Swapping side chains on a nanobody against a Tsukamurella DUF222 protein

The target was a DUF222 domain-containing protein from Tsukamurella, possibly a single domain of it: MEEDGGVGEDRPPDGGVVDLLCSMERQRCRTVFEQYRLAVELLRQRVCERVAAGLPQERWQQGVAAEVGLALRMSQHAAARLLARGVELEKNLPHTRTRLREGDLSPEAIPVIVGGLAHL

The starting nanobody, numbered sequentially along its chain: EVQLVESGGGLVQTGGSLRLSCTASGSILLFFRIGWYRQVPGTQYELVAGINIFGGIDYEDSVKGRFTISRDNAKNTLYLQMNSLKPEDTGMYYCAGQEFSEDSLSWGQGTQVTVSS

Structure prediction before any mutation:
Amino acid sequence: MEEDGGVGEDRPPDGGVVDLLCSMERQRCRTVFEQYRLAVELLRQRVCERVAAGLPQERWQQGVAAEVGLALRMSQHAAARLLARGVELEKNLPHTRTRLREGDLSPEAIPVIVGGLAHL
Amino acid sequence: EVQLVESGGGLVQTGGSLRLSCTASGSILLFFRIGWYRQVPGTQYELVAGINIFGGIDYEDSVKGRFTISRDNAKNTLYLQMNSLKPEDTGMYYCAGQEFSEDSLSWGQGTQVTVSS
Repeated sequence: MEEDGGVGEDRPPDGGVVDLLCSMERQRCRTVFEQYRLAVELLRQRVCERVAAGLPQERWQQGVAAEVGLALRMSQHAAARLLARGVELEKNLPHTRTRLREGDLSPEAIPVIVGGLAHL
Repeated sequence: EVQLVESGGGLVQTGGSLRLSCTASGSILLFFRIGWYRQVPGTQYELVAGINIFGGIDYEDSVKGRFTISRDNAKNTLYLQMNSLKPEDTGMYYCAGQEFSEDSLSWGQGTQVTVSS
């Protein structure tokens, strides 16, 4: 029984489980990006509706954190933080936002970057 | 609950400048809207300048062009740059903000601004 000794050189790239882990983490990053984007979109939609209805500014954001919290199964306070981060990413941190979307930045880094810039 | 602490008030001559600071005990990003209010002696609080999370800014008509509101997220600090100050700008200045989850304003303790002629 003879092995084929002619097979060379380059080991085929086969990350197998590691490649799947990377793929799953990249997908998680994109999902978190979409959660930020959609939460901010909901806030804009509700604010736009309330402005059009003539409501005072103090009422424009009412209930939005609760809606987001219910949708994402998190507390209202956690949802408020997510909303705030989403707006900051879109408005002031476009490169960070792009890195999250593309899976080049861990979602866990977002609270740190937005909340303190210099802290861990 | 987030606490707000003002500083930067003082005595200044007409035409002078001051910069007020408002530091939040937590993240200033938790406020849907935040601003500076002043109390005319014996009367209600008036909005001087406000900023909401989308960057919408309101100024009282009498301060437009002279005052500038800004926010430093890294320092959790709101600023009011007050230029070309007039005696009628004299008053107690308060930082106040509405958190996303709240229906009312959270108020600081205030800082006195006195503009002498």

All the structures and changes in binding described here came from computation, and none was confirmed by measurement.

The first mutant combined L29A in the binder's CDR1 with F100G in CDR3. Checked in silico, it looked like a major downgrade, and the starting sequence remained the working design. Leu29 had rested against the target's Glu88, and Phe100 against a hydrophobic patch of Leu43, Ala80, Leu83 and Ala84. With both cut back, no reliable pose emerged. Losing so much nonpolar surface probably mattered, though neither swap could be blamed individually.

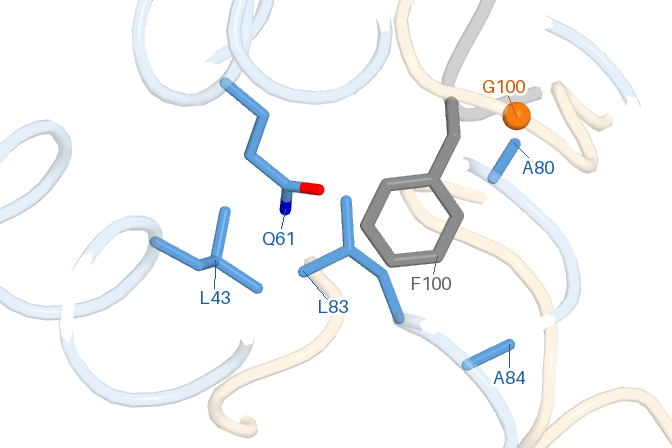
F100G near the target's Leu43, Ala80, Leu83 and Ala84, with the old side chain in gray, the new in orange and target residues in blue. Each close-up shows one of several predicted models, with close polar atoms joined by dashes; a bond that most other predictions lack is treated as absent in the text.

Next came I53V, in CDR2. The predicted outcome was a large gain of affinity, and this became the working design. Ile53 had touched the target's Ala84 and Val87, whereas valine, one carbon smaller, touched only Val87. Over in CDR3, the backbones of Glu99 and Ser101 gained hydrogen bonds to the target's Gln61 and Gln76 respectively, while Asp103 lost its bond to Gln62. Perhaps the smaller side chain let the whole binder settle more comfortably.

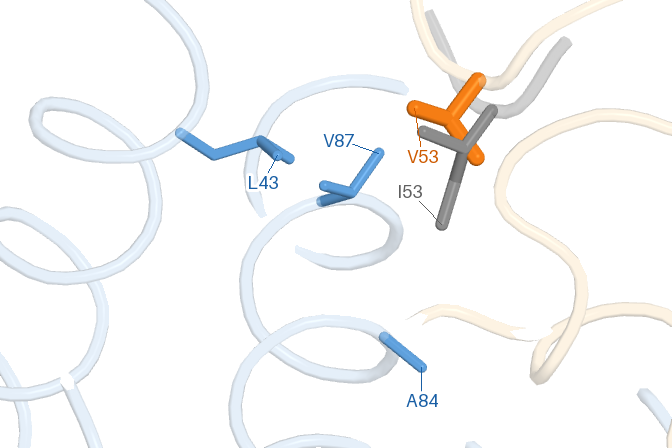
I53V beside the target's Leu43, Ala84 and Val87.

Against the working design, F54P with G55Y, both in CDR2, was predicted to make a much poorer binder, and we can set the pair aside. Phe54 had lain against the target's Leu43, Arg44 and Val47, and Gly55 had just grazed Lys91. The mutant could not be placed with confidence. Losing the ring, stiffening the loop with proline or putting bulk in place of glycine could each have contributed.

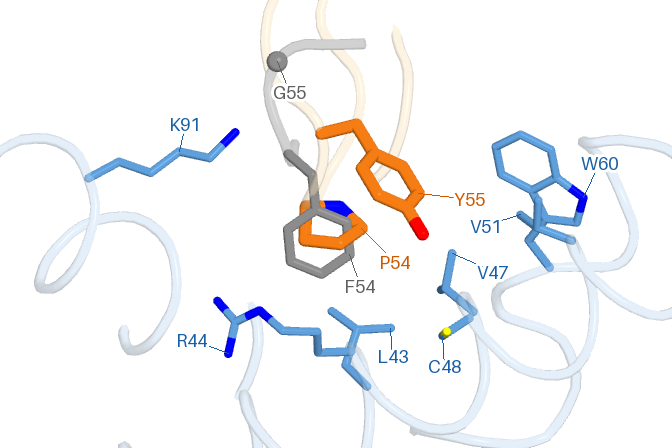
F54P and G55Y near the target's Leu43, Arg44, Val47 and Lys91.

With V53N, the modelled grip on the target loosened sharply, so valine stayed. Val53 had packed against the target's Val87, and the asparagine mutant had no dependable pose. The two side chains are similar in size, which suggests that a polar amide was ill suited to this greasy neighbor.

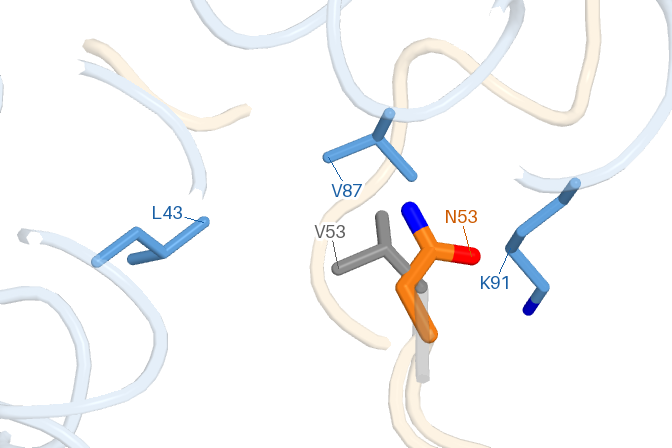
V53N beside the target's Leu43, Val87 and Lys91.

Checked in silico, Q98L in CDR3 looked like an upgrade, and it was carried forward. Gln98 had hydrogen-bonded to the target's Gln61 and the backbone of Glu58, while packing against both. Leucine kept only the packing. Meanwhile, the binder's Ser27 reached the target's Leu117, and its Arg33 gave up packing on Glu58 and gained a hydrogen bond to Gln57. Hydrogen bonds must repay the cost of displacing water, and those of Gln98 may have earned little.

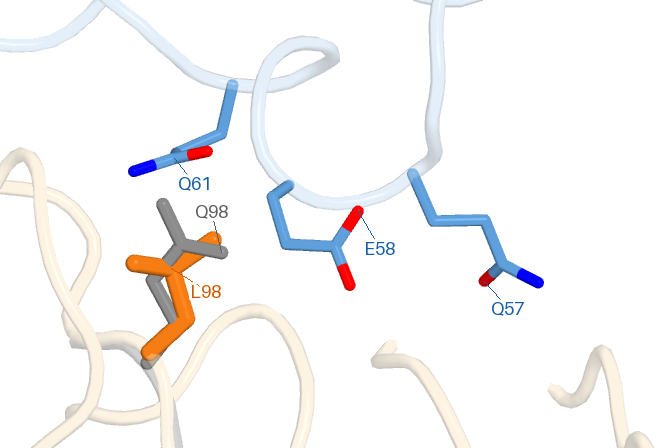
Q98L beside the target's Gln57, Glu58 and Gln61.

For R33W, in CDR1, the prediction was a large loss of affinity, and the swap was dropped. Arg33 had both leaned on and hydrogen-bonded to the target's Gln57, in a polar loop that also carries the acidic Glu58. Tryptophan yielded no convincing complex, possibly because a rigid, neutral ring could not replace a flexible, positive side chain.

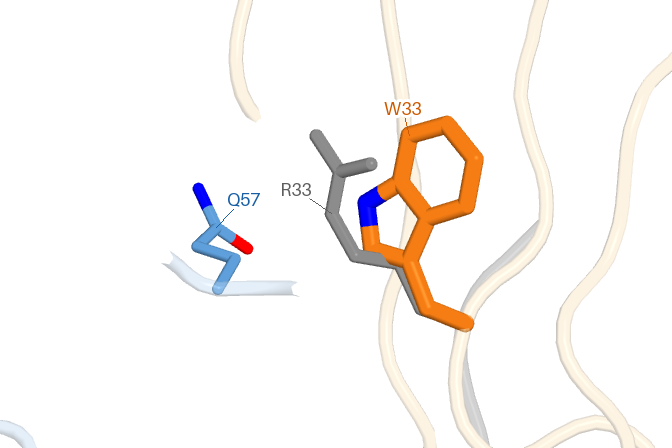
R33W laid onto the earlier design's pose, beside the target's Gln57.

Compared with the working design, D58L in CDR2 plus D103E in CDR3 was predicted to bind far more poorly, and neither was kept. The binder's Asp58 had hydrogen-bonded to the target's Gln57, which leucine, lacking a polar group, only brushed. Position 103 made marginal contact with Gln62 both before and after. Although Arg33 gained a salt bridge to the target's Glu58, the binder's Ser27 and Leu29 came away from Leu117. Those losses plausibly outweighed the new charge pair.

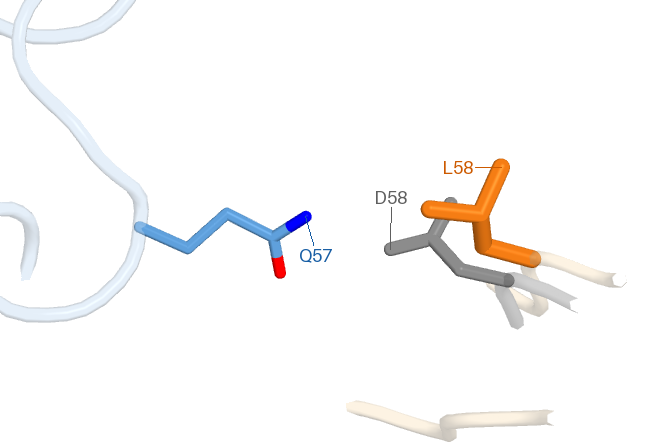
D58L beside the target's Gln57.

The computed grip of the R33Y mutant was much looser, so arginine stayed. Tyrosine has a hydroxyl that might in principle have taken over the hydrogen bond to the target's Gln57, yet no trustworthy pose was found. A polar tip alone was apparently not enough.

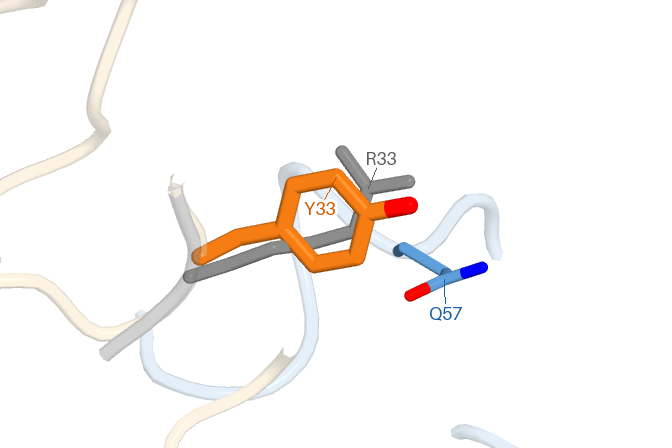
R33Y laid onto the earlier design's pose, next to the target's Gln57.

In silico, D58N together with L98K looked like a steep downgrade, and the pair was discarded. Lys98 preserved leucine's packing on the target's Glu58 and Gln61 and added a hydrogen bond to the Glu58 backbone. However, the binder's Asn58 scarcely reached the target's Gln57, and Arg33 lost its hydrogen bond to that residue too. Weakening the hold on Gln57 may have been the cost, but the two swaps could not be separated.

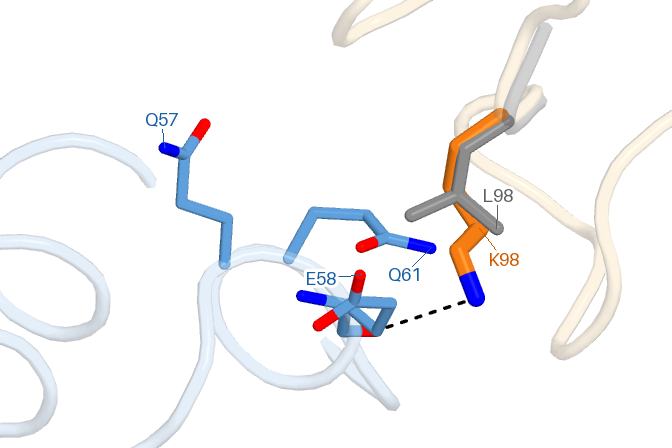
L98K beside the target's Gln57, Glu58 and Gln61.

For R33F, the predicted outcome was a heavy loss of affinity, leaving the working design unchanged. Phenylalanine could not supply arginine's hydrogen bond to the target's Gln57, and the pose was uncertain. With every aromatic tried here faring badly, the site seemed to want arginine's reach, charge or flexibility.

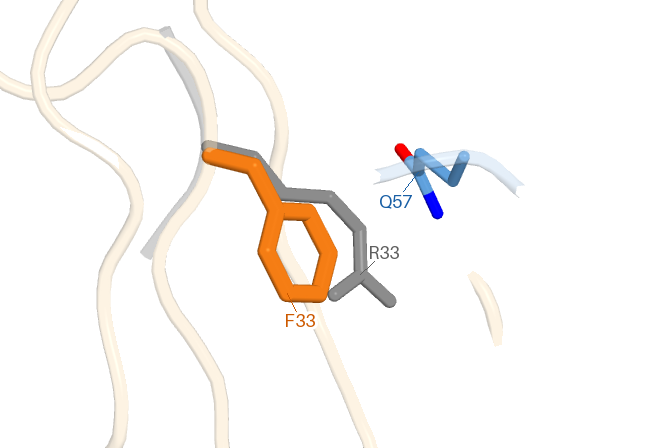
R33F beside the target's Gln57.

Against the working design, G26K in CDR1 was expected to give a far poorer binder, and it went no further. Neither glycine nor lysine made a lasting contact with the target, though the binder's Leu29 lost touch with the target's Leu117. The contacts hardly explained so large an effect. Glycine may have allowed a loop shape that lysine disfavored.

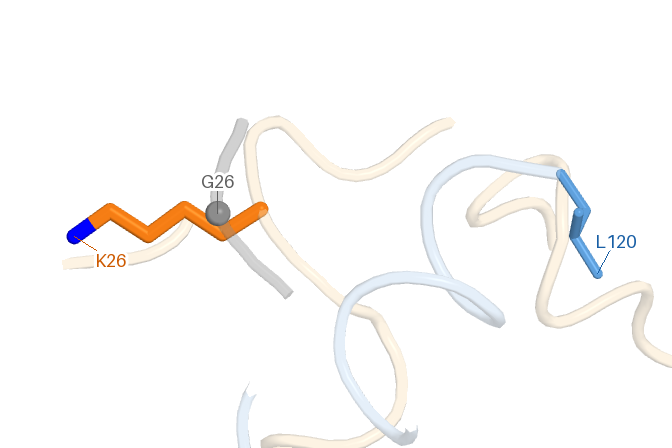
G26K near the target's Leu120.

The modelled grip of the L29Y mutant loosened, so leucine was retained. Leu29 had packed on the target's Glu88 and Leu117. Tyrosine kept Glu88 but traded Leu117 for Val87, Lys91 and Asn92. New contacts appeared elsewhere, including hydrogen bonds from the binder's Ser27 to Glu88 and its Asn73 to Asn92. But Ser27 also left Leu117, and the backbone of Val53 lost a hydrogen bond to the target's Lys91. The larger ring seemed to rearrange the interface, and touching more did not help.

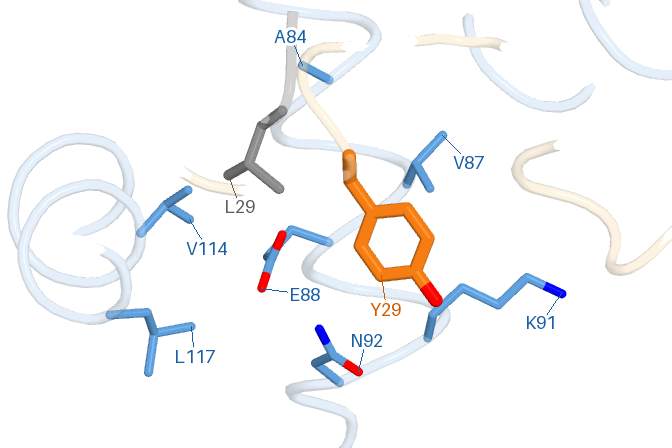
L29Y among the target's Val87, Glu88, Lys91, Asn92 and Leu117.

Checked in silico, S101V in CDR3 looked like a wash, and it was not adopted. Ser101 had hydrogen-bonded to the target's His77 and, through its own backbone, to Gln76. Valine simply packed against both, and the bond between the binder's Val53 and the target's Lys91 disappeared. Nonpolar contact apparently made up for the lost polar ones.

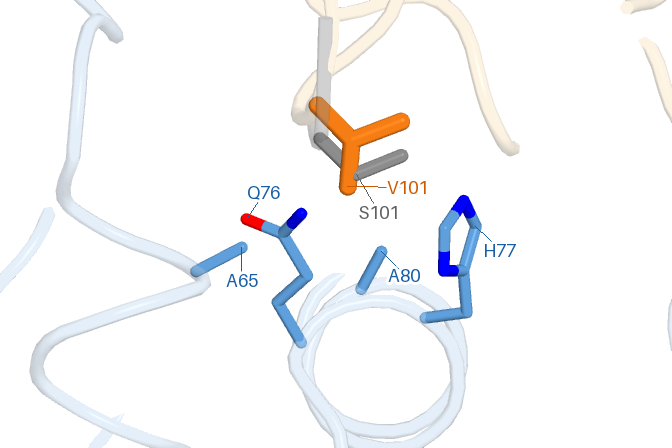
S101V beside the target's Gln76 and His77.

For F32I, in CDR1, the predicted result was a large drop in affinity, and phenylalanine stayed. Phe32 had nestled among the target's Leu43, Val47, Trp60 and Gln61. Isoleucine is also hydrophobic, but it gave no credible pose, suggesting that the broad, flat shape of the ring mattered.

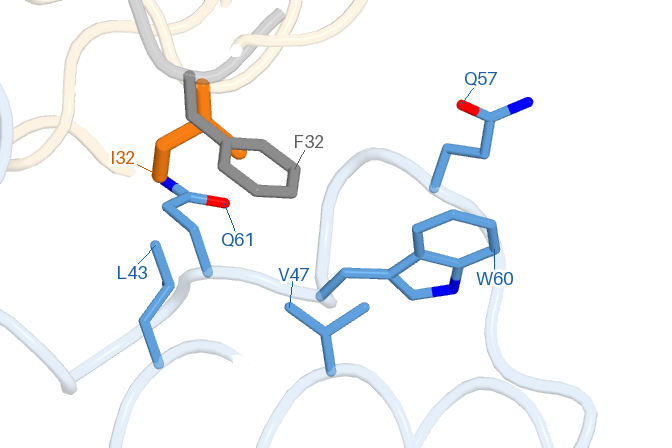
F32I laid onto the earlier design's pose, among the target's Leu43, Val47, Trp60 and Gln61.

Relative to the working design, D58N with the CDR3 swap E102S was predicted to leave a much poorer binder, and both were dropped. This time Asn58 kept the hydrogen bond to the target's Gln57, and Ser102 kept the backbone bond to Gln61. The losses were distant, as the binder's Ser27 and Leu29 left Leu117 and its Val53 let go of Lys91. Each swap removed a negative charge, but the local contacts did not account for the result.

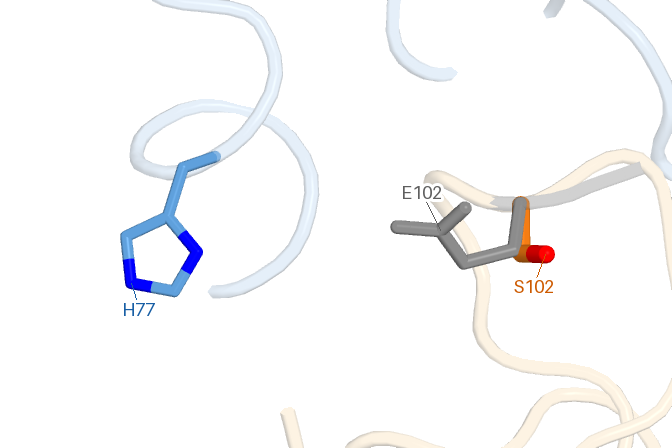
E102S near the target's His77.

With S27F, in CDR1, the computed grip weakened, so serine remained. Ser27 had sat against the target's Leu117. Phenylalanine lay on Val114 and Ala118 instead, and while the binder's Leu30 picked up Ala80, its Leu29 lost Leu117. The extra bulk may have nudged the loop out of a better position.

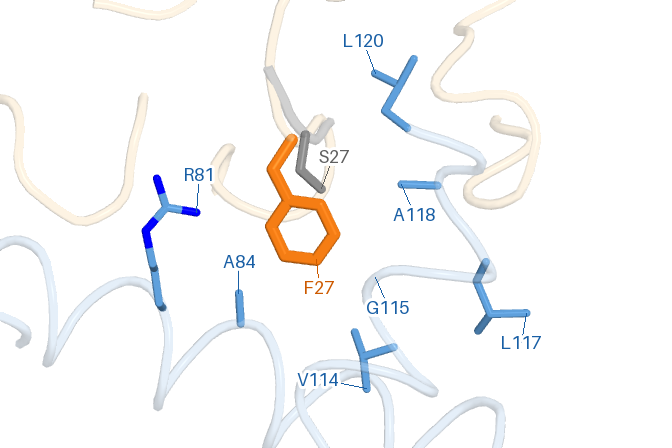
S27F among the target's Val114, Leu117 and Ala118.

In silico, F32Q looked like a severe downgrade, and it was left behind. The ring's contacts with the target's Leu43, Val47, Trp60 and Gln61 gave way to an unresolved pose. Like isoleucine, glutamine lacked the aromatic face, and it probably also paid for bringing a polar group into largely nonpolar surroundings.

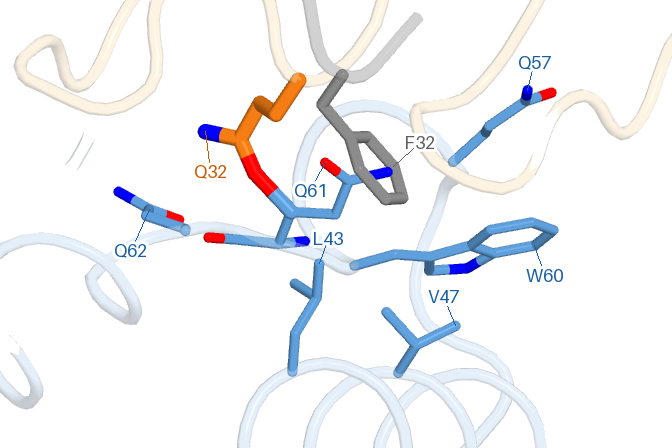
F32Q among the target's Leu43, Val47, Trp60 and Gln61.

For F32L paired with L98P, the prediction was a large loss of affinity, and the working design stood. Phe32 had filled the site by the target's Trp60, and Leu98 had rested on Glu58 and Gln61. Neither replacement could be positioned reliably. That fitted a need for the ring at 32, although proline might independently have distorted CDR3.

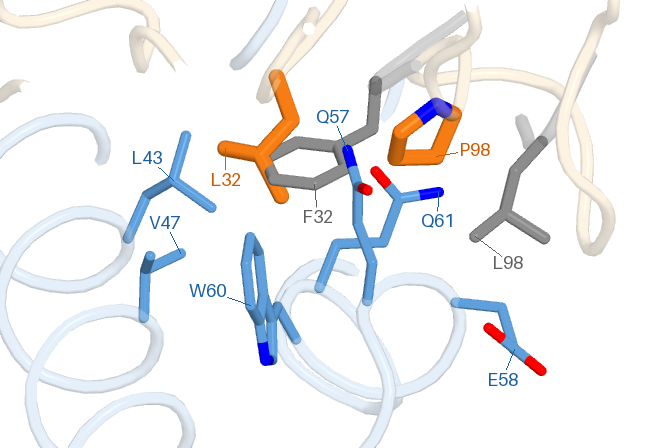
F32L and L98P near the target's Leu43, Val47, Glu58, Trp60 and Gln61.

Against the working design, L98A with S101A, both in CDR3, was predicted to make a better binder, and both swaps were kept. Ala98 still touched the target's Glu58, but no longer Gln61. Ala101 retained the backbone bond to Gln76 and packed on His77 where serine had hydrogen-bonded. The binder's framework Tyr37 gained a hydrogen bond to Glu58, and its Ser27 and Leu29 moved from the target's Leu117 to Ala118, the serine bonding to that backbone. Smaller side chains may have allowed a closer fit, though neither swap could claim the credit alone.

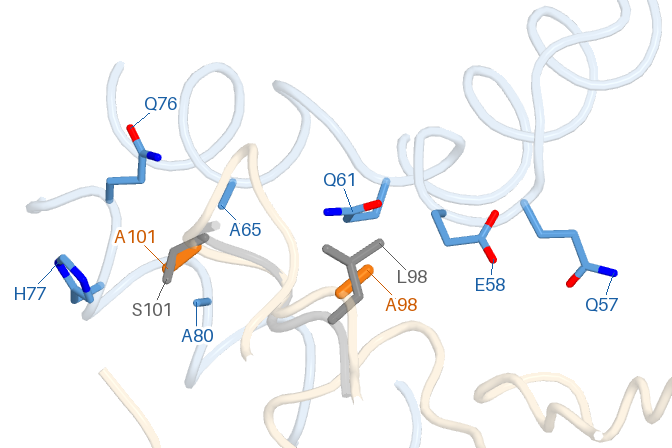
L98A and S101A near the target's Glu58, Gln61, Gln76 and His77.

That mutant was the best design overall. Carrying I53V, Q98A and S101A relative to the start, it had a confidently modelled interface and was predicted to bind far better.

Its sequence was: EVQLVESGGGLVQTGGSLRLSCTASGSILLFFRIGWYRQVPGTQYELVAGINVFGGIDYEDSVKGRFTISRDNAKNTLYLQMNSLKPEDTGMYYCAGAEFAEDSLSWGQGTQVTVSS

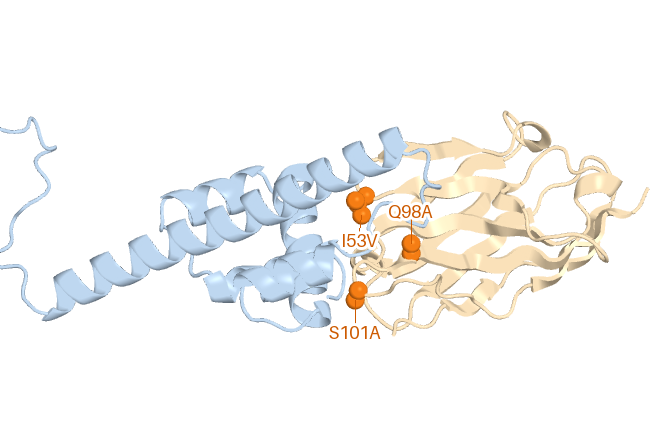
The whole final complex, with the target in pale blue, the binder in pale orange and the side chains that differ from the start as orange spheres.

So what did this target want from a binder? The predictions favored aromatic rings against its hydrophobic surface around Leu43. The binder's Phe32, reaching Val47 and Trp60, was the clearest case. Phe54 and Phe100 covered the same region, though they were only ever changed alongside other residues. Beside the target's Val87, the preference was for a compact nonpolar valine at binder position 53.

At the target's Gln57 and Glu58, the predictions favored polar partners: the binder's Arg33, which ended with a salt bridge to Glu58, and probably its Asp58. Small alanines at 98 and 101 did well together, with the CDR3 backbone supplying hydrogen bonds to the target's Gln61, Gln62 and Gln76.

The changes to avoid, on these predictions, were aromatics at binder positions 27, 29 and 33, lysine in place of Gly26, asparagine at 53 and loss of the ring at 32. Every computed improvement came from keeping the main anchors while making neighboring side chains smaller or less polar.